Scientist: The target is a PaaI family thioesterase from Robiginitomaculaceae: MPITPSKISADDMNAFFLTAFEGGDKTMLPAITHASEGRVIMELAITKAMLRPGGTVSGPTQMAVADHAAYATIFTHHGVTAMALTTNLNIDFLRAPKADSGKENIMVVDAKTIKMGRTLAVISVEMTMKGNPKLASRATVTYAMPKS

The starting minibinder is: GFTAEDYAVAAEFERELQRQLGDEGTVTVELAPDEDDPDRVRLTVTIVVYPGVDLPIAFTAAAAFVFNRLRELERDYAPTFNVRRRRDDDDDDD

A model of the two together, with the target as the first chain:
Amino acid sequence: MPITPSKISADDMNAFFLTAFEGGDKTMLPAITHASEGRVIMELAITKAMLRPGGTVSGPTQMAVADHAAYATIFTHHGVTAMALTTNLNIDFLRAPKADSGKENIMVVDAKTIKMGRTLAVISVEMTMKGNPKLASRATVTYAMPKS
Amino acid sequence: GFTAEDYAVAAEFERELQRQLGDEGTVTVELAPDEDDPDRVRLTVTIVVYPGVDLPIAFTAAAAFVFNRLRELERDYAPTFNVRRRRDDDDDDD
Repeated sequence: MPITPSKISADDMNAFFLTAFEGGDKTMLPAITHASEGRVIMELAITKAMLRPGGTVSGPTQMAVADHAAYATIFTHHGVTAMALTTNLNIDFLRAPKADSGKENIMVVDAKTIKMGRTLAVISVEMTMKGNPKLASRATVTYAMPKS
Repeated sequence: GFTAEDYAVAAEFERELQRQLGDEGTVTVELAPDEDDPDRVRLTVTIVVYPGVDLPIAFTAAAAFVFNRLRELERDYAPTFNVRRRRDDDDDDD
């Protein structure tokens, strides 16, 4: 199956989000490692601030990166848009994503378009710790798209 | 089957999350069996927010309560969160 190119490259999205995140903590900004139409893969380097007591990546961190990846996936269809409104956030926390002090801890965030319609977009996001094939969490993010 | 304690936890979470949300929306907490482990219980937290409420903020506040409280209880529930905006037709169900 041929891969349809994204309307905006991963590099351009990374540059855009770096600018849009000006004044924020840049360590919270995941890096986009793949972009094609309807798919974005991001990597988030896990910091101590992202951990709960006991060393697991917090739920809010997981949702924030899922929302970020889902929004970026809309850009792969249309280029940069500021007008999508999140109308539903669903997240299943399936397995505790433990950080291992003996190695690099990266959360891999894989977002895929389920539906890209004129008024409705639905994006599925899967999150794993790099090197662990079992899902930590899975999210579905739904957007109201602006009417033309 | 769910135990009396499971229902008490769900009721506590629904009450406290509804209090936290106030008049900005509604909270329901439901029990479901976990797909992978029949002895594990899934807590499904549904939050329907009224216009003007920020969904990520509502989620974050709810998640903070749920995860902190589950640690205090030392209970191995699996949380699911569903946060959505109220739609006009949500009020018409009987």

All structures and binding effects here are computed, not measured.

What does T60N/F81W do? The binder's helical T60 rests on target P60, and its strand residue F81 on target I91 and F93.

Colleague: It is predicted to weaken binding greatly. No reliable bound arrangement emerges, and this pair alone cannot show which replacement is responsible.

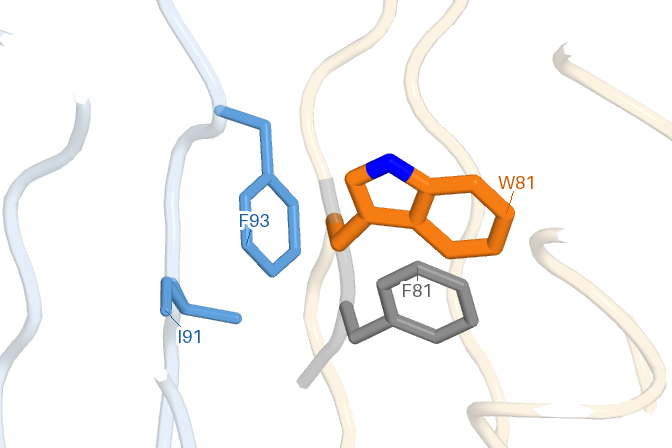
Binder F81W near target I91 and F93, with the old side chain gray, the new one orange and target residues blue. Dashes in these pictures mark polar contacts in a single prediction; the discussion ignores those that don't recur across predictions.

Scientist: And F81W/R85H? Binder R85 lies against target L85 and T87 and hydrogen-bonds to the backbone of T86 and T87.

Colleague: This mutant is also predicted to bind far more weakly than the starting design, again with uncertain placement. Suspicion falls on the shared tryptophan.

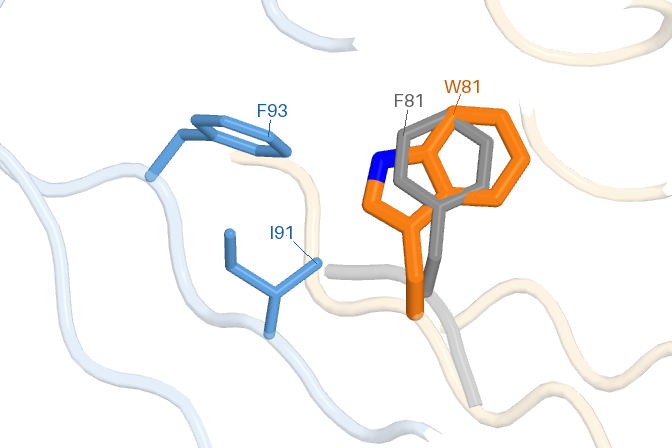
Binder F81W beside target I91 and F93.

Scientist: What about F81W alone? Besides its ring contacts, F81 hydrogen-bonds through its backbone to target N90 and I91.

Colleague: It is expected to reduce affinity sharply by itself. No dependable complex forms in the prediction, perhaps because tryptophan is too bulky for the space where binder and target strands pair.

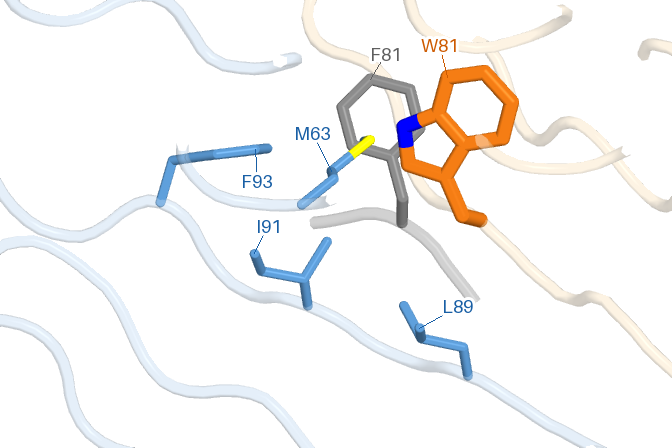
Binder F81W among target M63, L89, I91 and F93.

Scientist: How does P56M fare? This proline in the binder's second helix only grazes target D67.

Colleague: It is predicted to strengthen binding greatly, and this mutant becomes the baseline. M56 settles against target M63 and D67. Its longer, flexible side chain probably fills space that proline cannot reach.

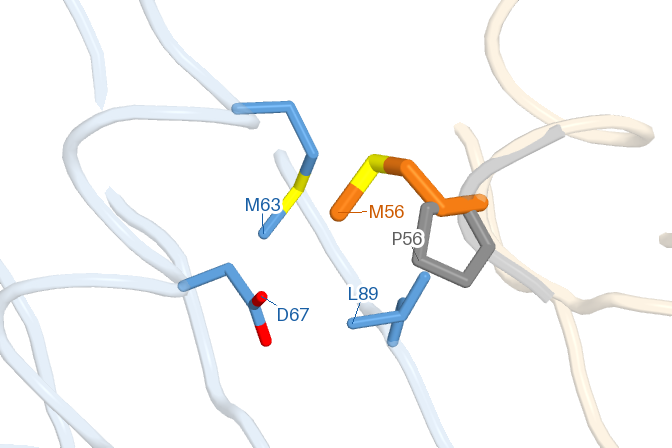
Binder P56M with target M63, D67 and L89.

Scientist: On that baseline, what about L55E/F67Y? Binder L55 sits against target T86, T87 and L89. Binder F67 contacts target R52 and F93, and its backbone hydrogen-bonds to R52.

Colleague: Predicted binding is much weaker, with no trustworthy placement. Burying a charge near target L89 could be costly, though the added tyrosine hydroxyl may also interfere.

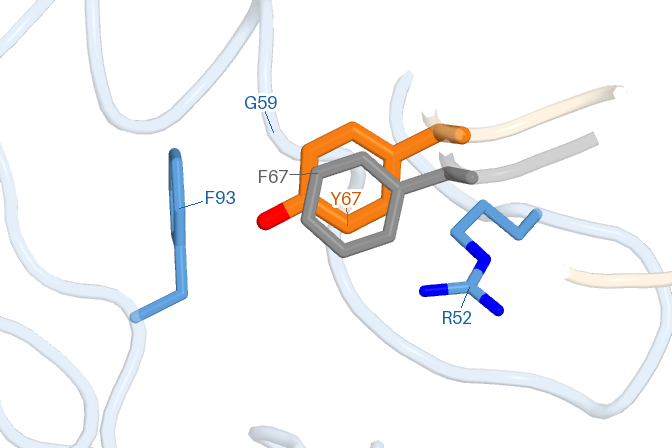
Binder F67Y near target R52, G59 and F93.

Scientist: And L55Q/M56E, changing that same leucine and the methionine lying on target M63 and D67?

Colleague: The pair is expected to reduce affinity greatly. Q55 merely brushes target T86, while E56 keeps M63 but loses D67. Hydrogen bonds to target R52 and N88 disappear too. Lost nonpolar packing and repulsion between E56 and D67 are both plausible causes.

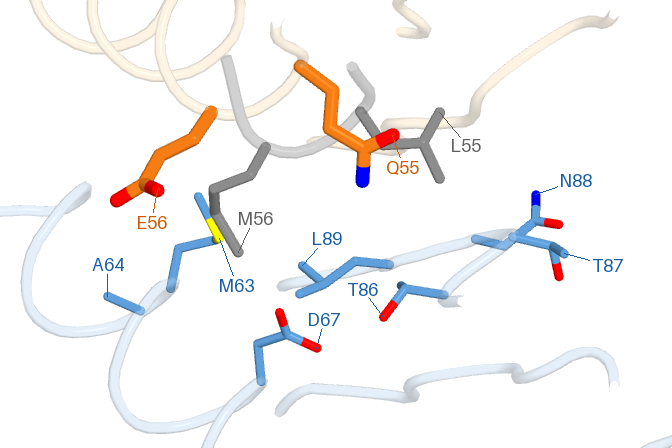
Binder L55Q/M56E with target M63, D67, T86, T87 and L89.

Scientist: What happens with F59H? The binder's F59 ring nestles among target G59, M63, I91 and F93.

Colleague: The mutant is predicted to bind much more weakly. H59 touches target M63 and L89 and hydrogen-bonds to the L89 backbone, but leaves G59, I91 and F93. The new bond apparently cannot repay the loss of hydrophobic contact.

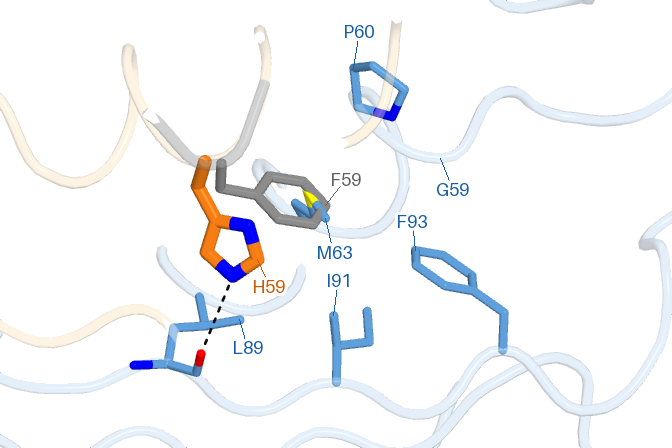
Binder F59H among target G59, M63, L89, I91 and F93.

Scientist: What about R71K/R85L? Binder R71 leans on target P53 and hydrogen-bonds to its backbone, while R85 runs along target L85, T86 and T87.

Colleague: Expected affinity is about the same, so the baseline stays. K71 only skims target R52 and P53, and the new leucine keeps packing and backbone pairing with T87. Neither arginine seems essential.

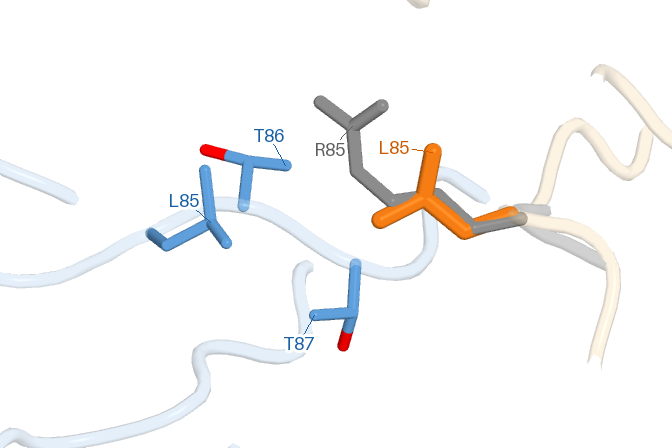
Binder R85L beside target L85, T86 and T87.

Scientist: And F59Q/R85E? That changes the ring among target G59, M63, I91 and F93, plus the arginine beside T87.

Colleague: It is predicted to weaken binding severely. Q59 contacts target M63 and L89, and E85 retains only backbone pairing with T87. As with histidine, a polar residue at 59 probably suits this nonpolar patch poorly, although E85 may contribute.

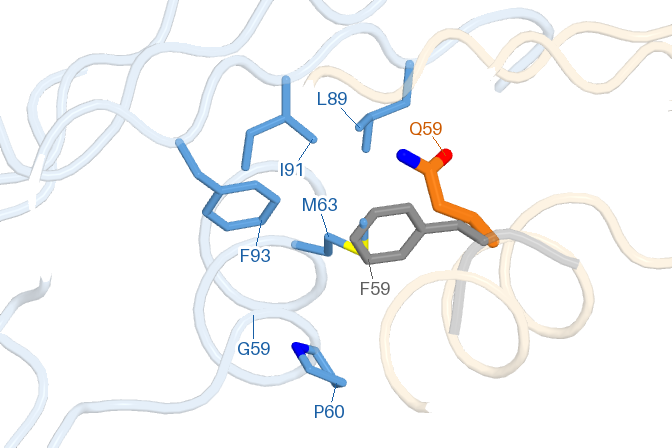
Binder F59Q among target G59, M63, L89, I91 and F93.

Scientist: How about L55M/R84E? Binder L55 covers target T86, T87 and L89, and R84 rests on target N88.

Colleague: Predicted binding is essentially unchanged, and neither replacement is kept. M55 preserves the leucine's contacts and adds N88, while E84 barely reaches T87 and N88. Methionine plausibly supplies the nonpolar character that glutamate and glutamine lack at 55.

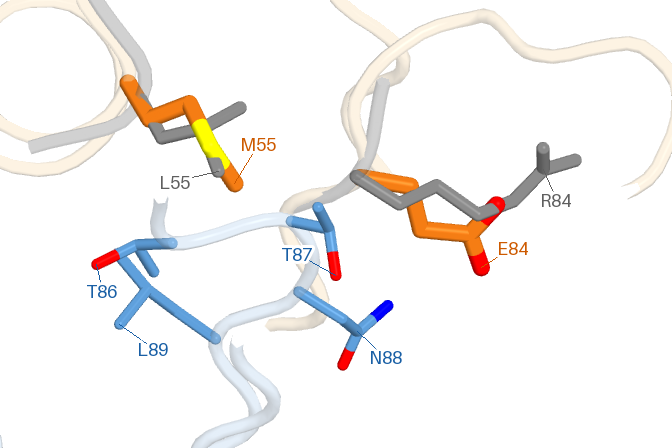
Binder L55M/R84E along target T86, T87, N88 and L89.

Scientist: What does R71Y/T80S do? Binder R71 has its contact and hydrogen bond with target P53, and T80 hydrogen-bonds to target D92.

Colleague: It is expected to enhance affinity, and both replacements join the baseline. Y71 lies against P53 without the hydrogen bond, while S80 keeps its bond and also packs against D92. Aromatic rings often sit well on proline, but either replacement could account for the gain.

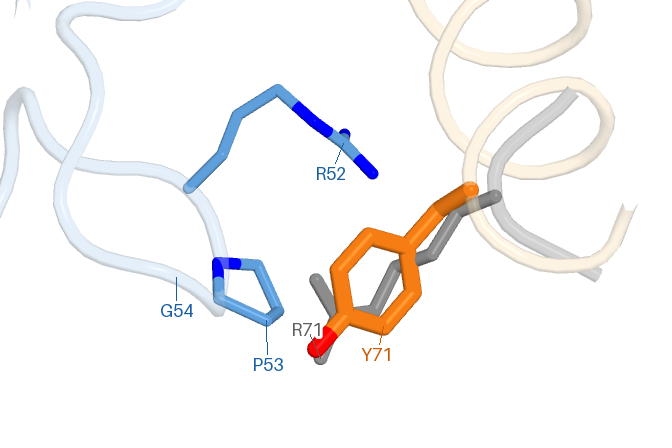
Binder R71Y by target R52, P53 and G54.

Scientist: And A63W/R85I? Binder A63 touches target P60 from the helix, while R85 hydrogen-bonds to target T86 and T87.

Colleague: This mutant is predicted to bind more weakly. W63 spreads over target R52, S58, G59, P60 and F93, but binder F67 loses its R52 hydrogen bond and F93 contact, and Y71 leaves P53. I85 holds only T87. The tryptophan may gain its contacts by displacing useful neighbours.

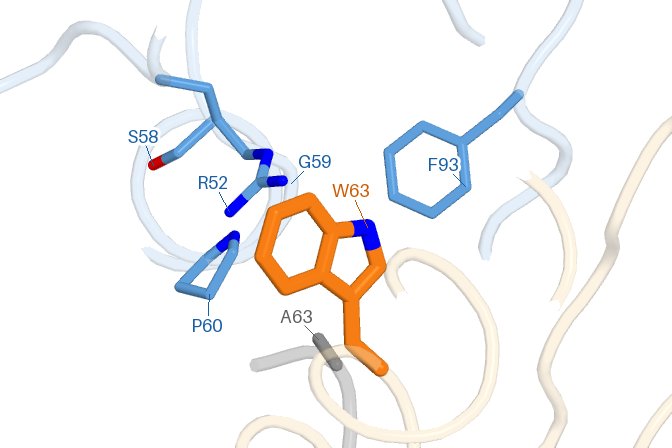
Binder A63W with target R52, S58, G59, P60 and F93.

Scientist: What about E35L/R85F? Binder E35 sits in a loop without a lasting target contact, and R85 still engages target T86 and T87.

Colleague: Together they are predicted to strengthen binding, and both enter the baseline. L35 just brushes target D92, and F85 rests on T87 without the arginine's hydrogen bonds. These contacts do not explain the gain, and neither replacement can be credited alone.

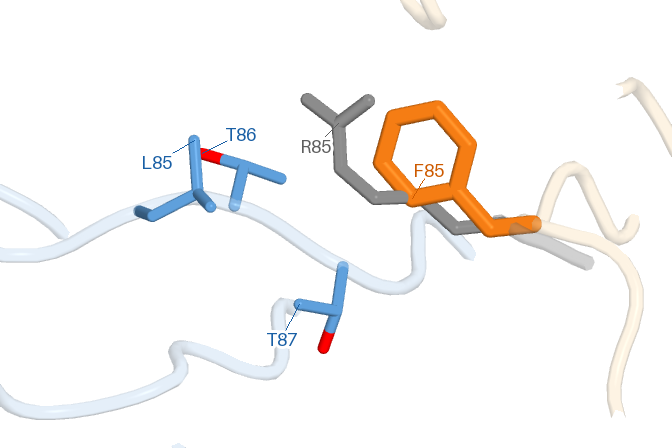
Binder R85F beside target L85, T86 and T87.

Scientist: How does D36N/R84V fare? The binder's loop residue D36 forms a salt bridge with target R95, and R84 lies on target N88.

Colleague: Expected affinity drops steeply. N36 hydrogen-bonds to target R95 and the L94 backbone, V84 scarcely touches T87 and N88, and binder N82 shifts from target N88 to N90. Since R84E is tolerated alongside L55M, the lost charge pair is the likelier cause, though valine may matter too.

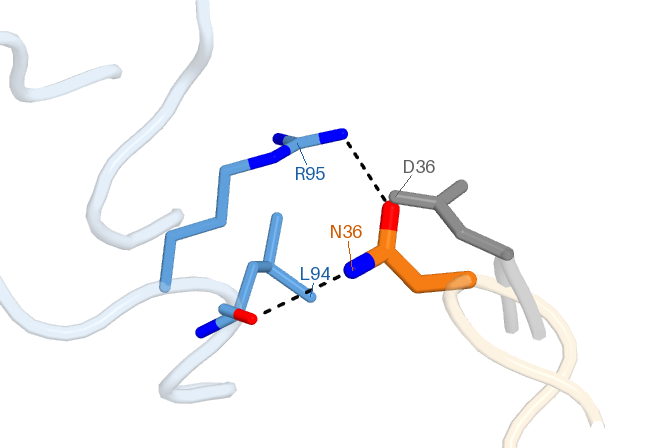
Binder D36N near target L94 and R95.

Scientist: And R42Y? From the binder's second strand, R42 hydrogen-bonds to the backbone of target F93.

Colleague: That replacement is predicted to weaken binding. Y42 finds no stable partner on the target, and the salt bridge from binder D36 to target R95 also goes. The arginine may help position that loop.

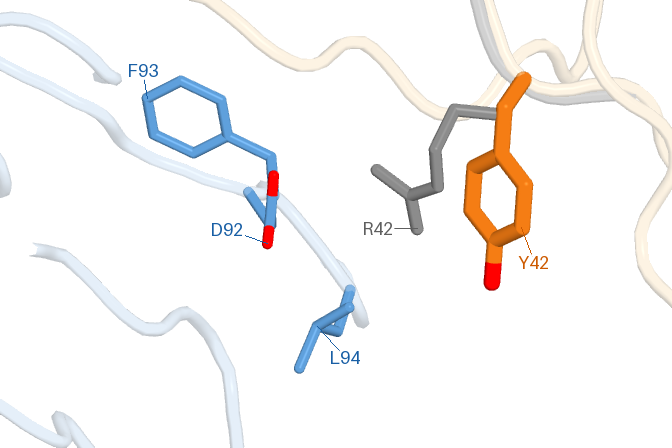
Binder R42Y near target D92, F93 and L94.

Scientist: What about Y71F/F81I? Binder Y71 sits on target P53, and F81 on target I91 and F93.

Colleague: The mutant is predicted to bind about as tightly as the baseline, which stays. F71 only grazes target R52 and P53. I81 keeps backbone pairing with I91 and contact with F93, while binder L35 settles onto target D92 and L94. Position 81 seems to accept a smaller hydrophobic residue more readily than a larger one.

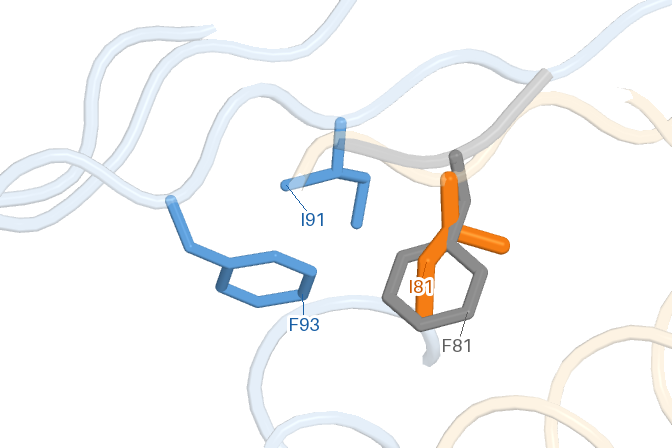
Binder F81I beside target I91 and F93.

Scientist: Which design comes out best overall?

Colleague: The one carrying E35L/P56M/R71Y/T80S/R85F, predicted to bind far more tightly than the start, with a confidently modelled interface: GFTAEDYAVAAEFERELQRQLGDEGTVTVELAPDLDDPDRVRLTVTIVVYPGVDLMIAFTAAAAFVFNRLYELERDYAPSFNVRFRRDDDDDDD

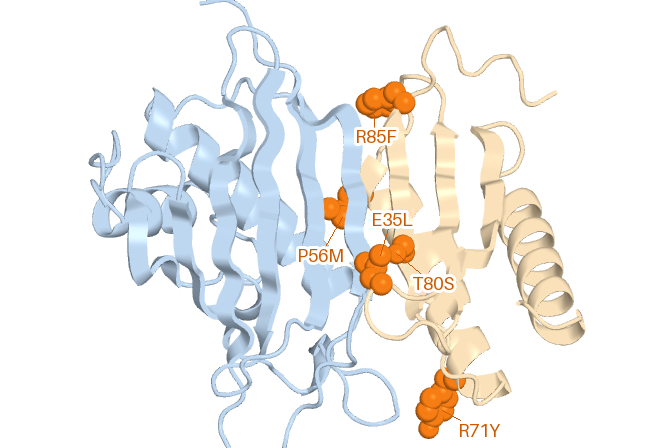
The whole final complex, with the target pale blue, the binder pale orange and the E35L/P56M/R71Y/T80S/R85F side chains as orange spheres.

Scientist: So what does this target want from a binder?

Colleague: The predictions favor a binder strand whose backbone at 79, 81 and 83 pairs with target F93, I91 and L89, beside a helix with a hydrophobic face. On that helix they favor leucine or methionine at 55, methionine at 56 and phenylalanine at 59, covering the patch around target M63, L89 and I91. Binder F67 and Y71 extend the contact to target R52 and P53.

They also favor keeping binder D36 opposite target R95, and binder R42 at the target F93 backbone. Binder positions 71 and 85 accept several side chains. The predictions argue against tryptophan at 81 and polar residues at 59. Less certainly, because the evidence comes from paired replacements, they argue against polar residues at 55 and 56 and bulk at 63.